Sequence variation in a minibinder against a plant Fe2OG dioxygenase

The surface covered by the binder is made of loops and short stretches of helix on an Fe2OG dioxygenase domain-containing protein from Pentapetalae. It is rich in proline, with aliphatic side chains, serines and charged residues set among the rings.

The target sequence is: MLKTSAKEVAELPDLKAVPSNYYVDNHHNYSLPAAIIDTNYDDDSLIPIIDFSLLSSEDPHQHSKAIQDLGRACQHWGFFMLVNHGIEESLMEELIGVTNEFFLMPEEDKWKYKGENVFDPIKYGTSFNYTSNETNFYWRDFLKLTLHPQFHSPDQPNNFREVLRDYCDKSRKVARMLLSGISESLGLEKELMEKSLDLDSGFELLVANYYPACPQPELVLGLPPHSDFGLLTLLIQNDVGGLQIQHNGKWININPITNSILVNTGDHLEIFTNGKYKSVLHRAIVNKEARISIGIANCPAMNAIVSPADSPLIQNERLPPLYVPKEYSEYVEMQQTKPLDGKSCLDQIKINSPPLK

The starting design, an 84-residue minibinder that meets this surface mainly through its strands, is: DLDFDDIDLDAIDFPGFDIDDLEILKKLYKKFDKDDGDTVYVFAYELEGPNGELLYVFIYIYDDPDDDLDYDIWIYDKNEDEWI

Predicted starting complex, target first:
């Protein structure tokens, strides 16, 4: 039986209150915590800004500083805004636009893309599409697309496929340069991740989220706290806001910035770096205006075995491997078939006991 | 170069365990080939003892073609949540 989409609920003509099955399960007043820190870019902006063009600078000092800044951003924040990335603003706006058109299509046309299995390359759904007996609903609809190693796209709306292919090819190049820079920031060979994780066959998953306008946004979540399963996620969005990240035990609003790409570290970067660059909990709140977000997770090849990397991270830091090696496809299946619950999938393979020294 | 056939678990000391009582539940292998010709091999085993004890064994082997092999071995007791 198909669930009623969040869009359908939001459009009910007599809707005065959000249905209670969307309420945050919280025994005091159902209010969400206010964002603690405004991410206004004056002196109070907390997440780093990385200038992508400096990562390929021919000036060794400029390049070295850019690599150092990238490493610090990954280590201390796990989130950064990427500027001067070389992807046209008009392309990003066009992708957001056609994605919005997809979610506004009649439900019959969208449910053609429901899919049946967790690894189906095109999946449309609502809330958190796990089991039929979900007790907490999230105020979002979603489209999941496998983009690599084979490209998949709906055939509607018009131009969606062409815009998506152009964006995904360009975003992949940006992600590869970032991963090369991240490897360099760790003192590793630039190509180590590409070779050891077979990124030429790397898995790429797009998740587009639609958070309809909500009459009582303080009572619901768009997405629960979670971490991302890949190496890096590149996210574009409209100008509504609603992403919150956890930093030093506090939730922080991340406001959209024109012509930027938000980038965050994933679970498999944490594993590869033996915990030096951790994935970061984040969630989505909703607003009285509709939000679109489009994230692409850049991942190892599905058959790659992911292990903490070699001697600079293990020998020089005098730490044992703190994560159990695992085939990437097995991790993805575990993460995609269970409810979002913080970093619980990563915690299953993490070793928490401190090493003896 | 190296694979599971080159690993002798019987040569490893497992304090508090008789090696003959440990059963391999799972094993994984990863190789990192470096541009300078060095190779790092990672062997990971999940072992079960006679009372349902679970051990993780991690073997990192550092193969510099100009030098003898170097290695690190770590053994984690999952039930006691501690390294041995």

All structures and effects on binding described here come from computational prediction, and none from experiment. Each variant is made from the best design so far, called the parent, and compared with it. Residues numbered up to 84 belong to the binder, and all higher numbers to the target.

Against the starting design, F58A likely ties on binding. Phe58, on the binder's third strand, lies against Pro321, Val324, Pro325 and Ile351 of the target, whereas alanine only grazes Pro321. Elsewhere, binder Tyr62 gains contact with Asp310. Despite its many neighbours, the ring appears dispensable in this setting. The starting design remains the parent.

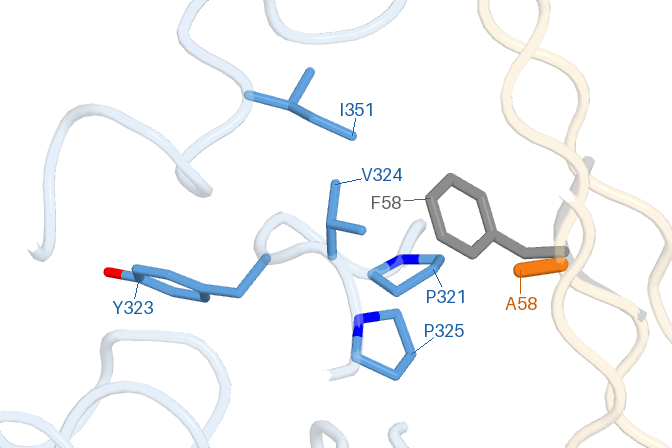
F58A, with the old side chain in gray, the new one in orange and target residues Pro321, Tyr323, Val324, Pro325 and Ile351 in blue. The close-ups each come from a single predicted structure, whose polar contacts are dashed; the discussion ignores those that don't recur across predictions.

A44S deserves attention because it is predicted to improve binding to the target. Both alanine and serine at this second-strand position rest against target Pro325. Serine adds a hydroxyl with little extra bulk, but no new hydrogen bond to the target appears, so the contacts do not explain the gain. The variant becomes the parent, and Ser44 is carried forward.

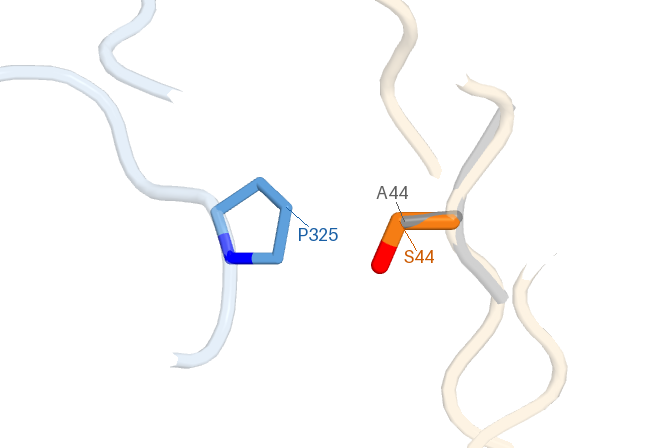
A44S beside target Pro325.

Y56H leaves the binder's predicted hold on the target much looser than the parent's. On the third strand, the smaller and more polar histidine still meets target Val324, as tyrosine did. Farther away, binder Lys34 loses its salt bridge to Asp310, while Asp36 no longer sits near the like-charged Glu189. The lost bridge may contribute, but the local contacts do not account for so large a fall.

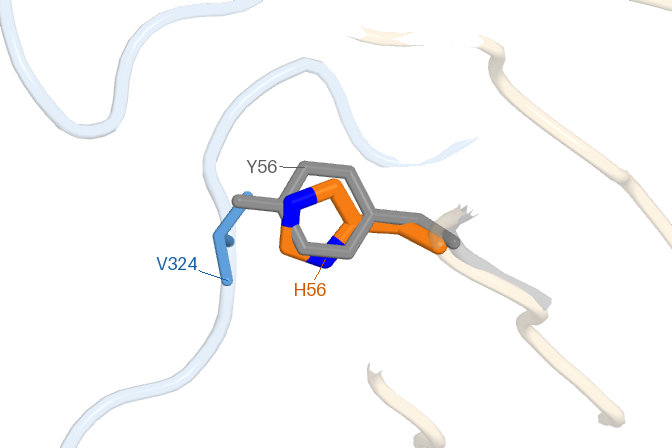
Y56H beside target Val324.

Compared with the parent, L28K/K34Y/L69D/D70E likely loses on binding by a wide margin. On the first strand, Leu28 lay against target Ile305 and Pro325, but lysine pairs with Asp310 instead. Position 34 gives up its own salt bridge to Asp310, and its tyrosine hydrogen bonds to Gln315. Loop residue 69 has no lasting contact in either form, and Glu70 preserves the salt bridge of Asp70 to Arg318. The binder shifts on the target, and Lys30 loses its bond to the Ser196 backbone. A charge at a nonpolar site is a plausible cause, although the mutations cannot be separated here.

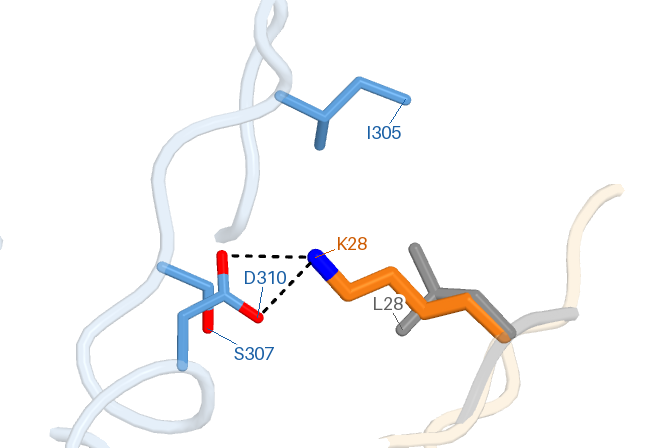
L28K with target Ile305, Ser307 and Asp310, the old binder superimposed on the new pose.

L28S/E46L/Y56F/K78W is of interest because it greatly impairs modelled binding. Ser28 no longer reaches target Ile305 or Pro325, and residue 46 stays clear of the target before and after. Phe56 keeps Val324 and adds Pro325, while Trp78, in a loop, makes a new contact with Val324. Binder Lys30, however, stops lying against Ser196 and Ile305. The added aromatic contacts may fail to make up for a loosened first strand, but no single mutation can be blamed.

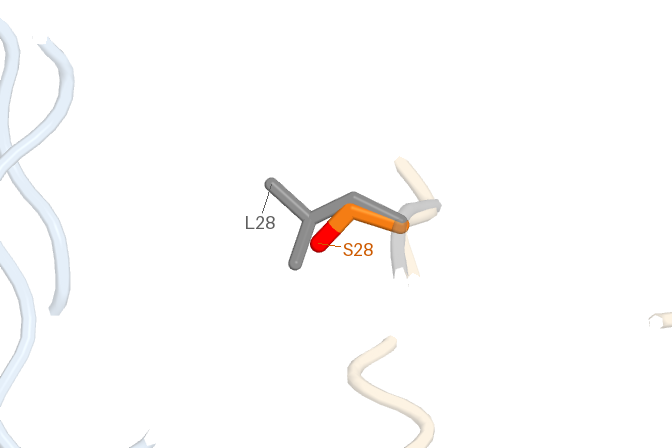
L28S, with the old binder superimposed on the new pose and no target residue near enough to draw.

D64Y leaves the computed hold on the target about as it was. Asp64 sits in a binder loop without any persistent contact, and tyrosine merely brushes target Asp310, while binder Trp74 loses touch with Pro355. An aromatic ring presumably offers little where it has so little surface to cover. The parent still carries A44S alone.

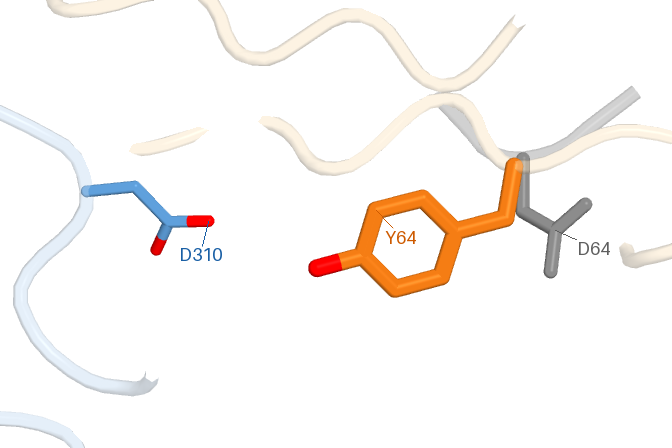
D64Y beside target Asp310.

Set against the parent, F32H likely loses heavily on binding. Phe32, on the first strand, nestles among target Leu192, Ser196 and Ala309. Histidine instead lies against Asp310 and hydrogen bonds to Gln315. The binder moves, and its Lys30 stops packing against Ser196, Ile305 and Ser307 and forms a salt bridge with Asp310. The nonpolar phenyl ring seems to keep this strand seated in a way that the new polar pairings cannot replace.

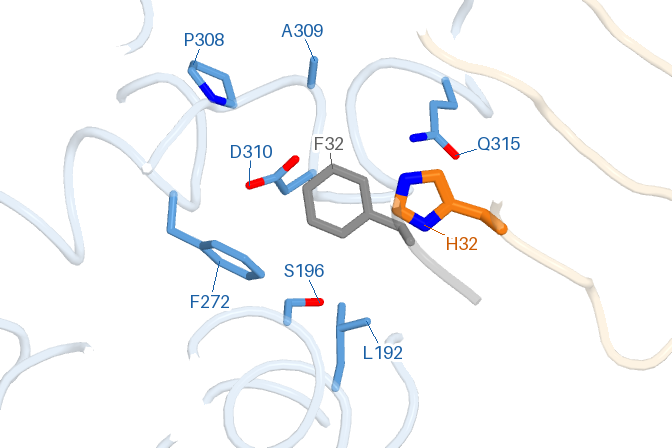
F32H among target residues including Leu192, Ser196, Ala309, Asp310 and Gln315.

F58W merits a look because it is expected to impair binding severely. In the present parent, Phe58 touches target Pro321, Pro325 and Ile351, and tryptophan retains only the prolines. At a distance, binder Asp35 loses its backbone hydrogen bond to Glu189, and Asp33 comes close to that same negative charge, although Lys34 and Trp74 gain some packing. Since alanine was tolerated earlier, the probable difficulty is excess bulk, with the indole disturbing how the sheet settles.

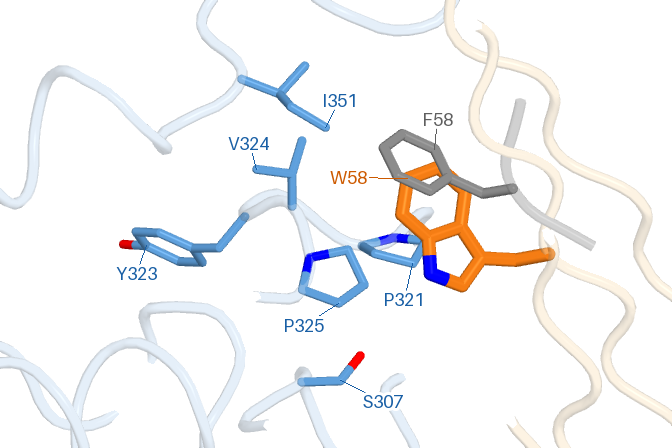
F58W among target Ser307, Pro321, Tyr323, Val324, Pro325 and Ile351.

K34Q leaves the modelled grip far looser than that of the parent. Lys34, at the end of the first strand, forms a salt bridge with target Asp310, whereas neutral glutamine finds no stable partner. Binder Leu28 also parts from Pro325, and Trp74 from Pro355. The result suggests that this end of the strand needs a side chain that engages the target.

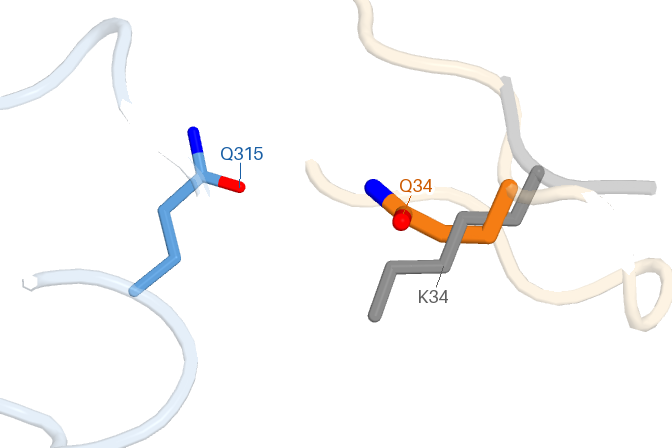
K34Q with target Gln315, the old binder superimposed on the new pose.

Relative to the parent, W74L likely suffers a large loss of binding. The indole of Trp74, on the fourth strand, spans target Leu319, Pro320 and Pro355, while leucine reaches only Pro320. Binder Lys30 and Phe32 both lose packing against Ser196, and new contacts elsewhere, such as Trp83 with Pro321, do not compensate. Proline rings stack well on broad aromatic faces, which may be why a smaller hydrophobic residue is insufficient.

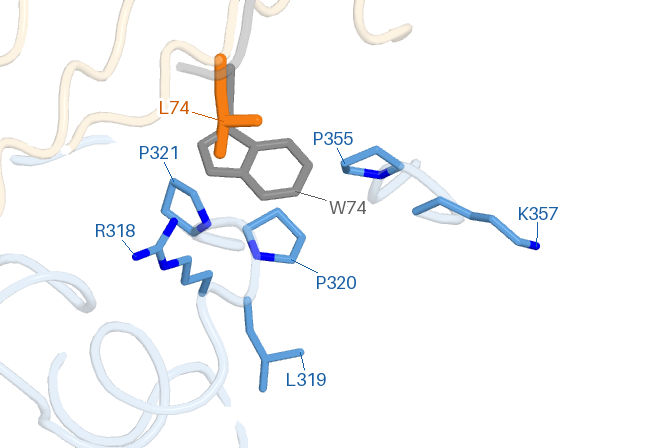
W74L among target residues including Leu319, Pro320, Pro321 and Pro355.

Y76L is worth examining because it sharply weakens predicted binding. Tyrosine and leucine at this fourth-strand position both contact target Ile351, but binder Leu28 loses Pro325 and Trp74 loses Pro355. A flat ring may support the surrounding packing better than a branched side chain does, though the direct contact leaves the size of the loss unexplained.

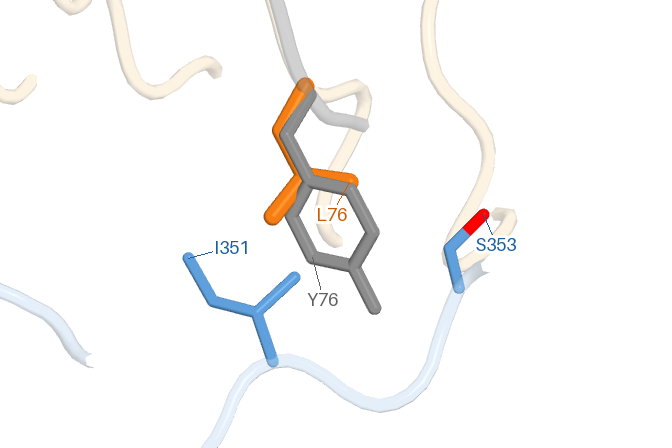
Y76L beside target Ile351 and Ser353.

K34Y/L47M/Y56H/D64Y leaves the predicted hold on the target tighter than the parent's. Tyr34 exchanges the lysine's salt bridge for a hydrogen bond to the backbone of target Asp310, and lies against Glu189 and Leu192. Met47, like the leucine before it, has no lasting contact, His56 keeps Val324, and Tyr64 now just reaches Arg318. Binder Phe32 gains contact with Ser307. The variant becomes the parent, with all four mutations carried forward alongside A44S.

Tyr34 shows the clearest change in contacts and, unlike glutamine, replaces the lost bridge with other interactions. No variant isolates it, however, and it also appeared in an unfavorable combination. Y56H alone was strongly unfavorable and D64Y alone was neutral, so the results of single mutations need not carry over to a group.

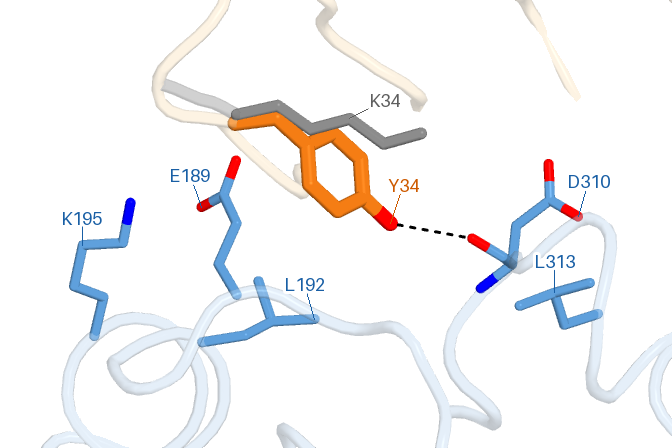
K34Y among target Glu189, Leu192, Lys195, Asp310 and Leu313.

Against this parent, L28K likely loses a great deal of binding. Leu28 rests on target Ile305 and Pro325, but the lysine variant cannot be placed reliably on the target, so its contacts are unknown. This time the mutation stands alone. Together with the earlier variants containing lysine or serine here, it suggests that this nonpolar patch needs a nonpolar partner.

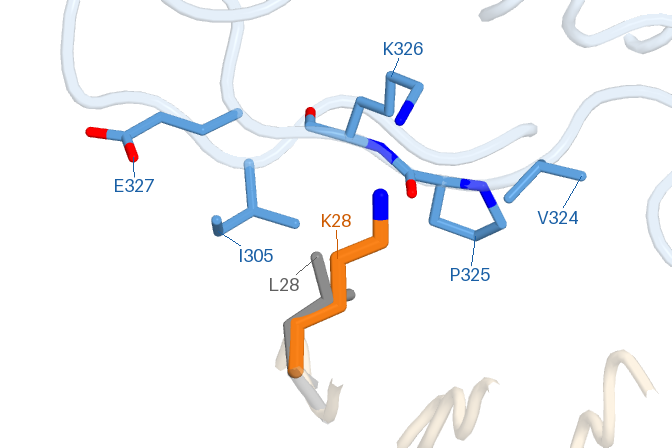
L28K with target Ile305, Val324, Pro325, Lys326 and Glu327, the variant superimposed on the parent's pose.

W83M warrants a look because it greatly impairs computed binding. Trp83, on the fifth strand, covers target Pro320, Ile351 and Pro355 and hydrogen bonds to the backbone of Ser353. No trustworthy arrangement of the complex emerges with methionine. That side chain has neither the broad ring nor the hydrogen bond donor of tryptophan, and either deficit could underlie the loss.

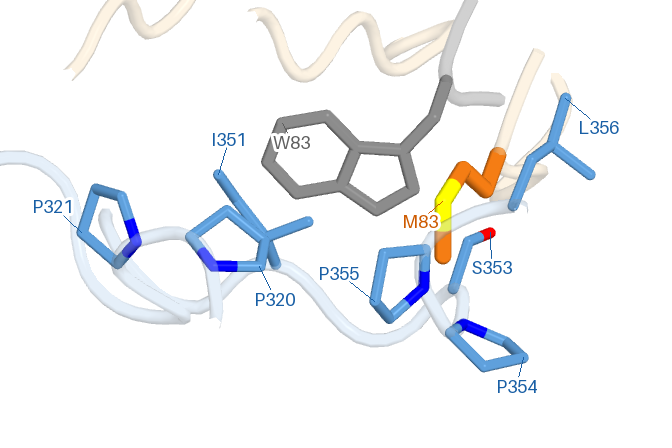
W83M with target residues including Pro320, Ile351, Ser353 and Pro355, the variant superimposed on the parent's pose.

The best design overall is therefore K34Y/A44S/L47M/Y56H/D64Y. It is predicted to bind far better than the starting design, and its interface is modelled with confidence.

Its sequence is: DLDFDDIDLDAIDFPGFDIDDLEILKKLYKKFDYDDGDTVYVFSYEMEGPNGELLHVFIYIYDYPDDDLDYDIWIYDKNEDEWI

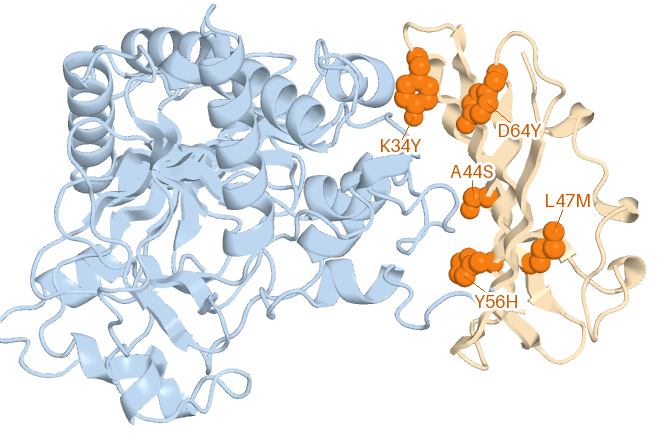
The final complex, with the target in pale blue, the binder in pale orange and the side chains that differ from the start as orange spheres.

The predictions favor a binder that holds this target through both its first strand and the aromatic residues of its fourth and fifth. On the first strand, they favor nonpolar Leu28 against target Ile305 and Pro325, and Phe32 against Ser196 and Ala309. Between them, Lys30 bonds to the backbone of Ser196 and Ile305, though it was never varied. Position 34 appears to need a side chain that engages Asp310, either lysine through a salt bridge or, in the final combination, tyrosine through the backbone. Across the sheet, Trp74 and Trp83 suit the target's proline-rich loops, and Tyr76 is preferred to leucine beside Ile351.

Serine is favored over alanine at binder position 44, position 58 accepts phenylalanine or alanine, and loop position 64 accepts aspartate or tyrosine. Histidine at 56 is supported only in the company of the other final mutations. The changes that the predictions count against are polar or charged residues at 28, histidine at 32, glutamine at 34, tryptophan at 58, and the replacement of the rings at 74, 76 and 83 with smaller nonaromatic side chains.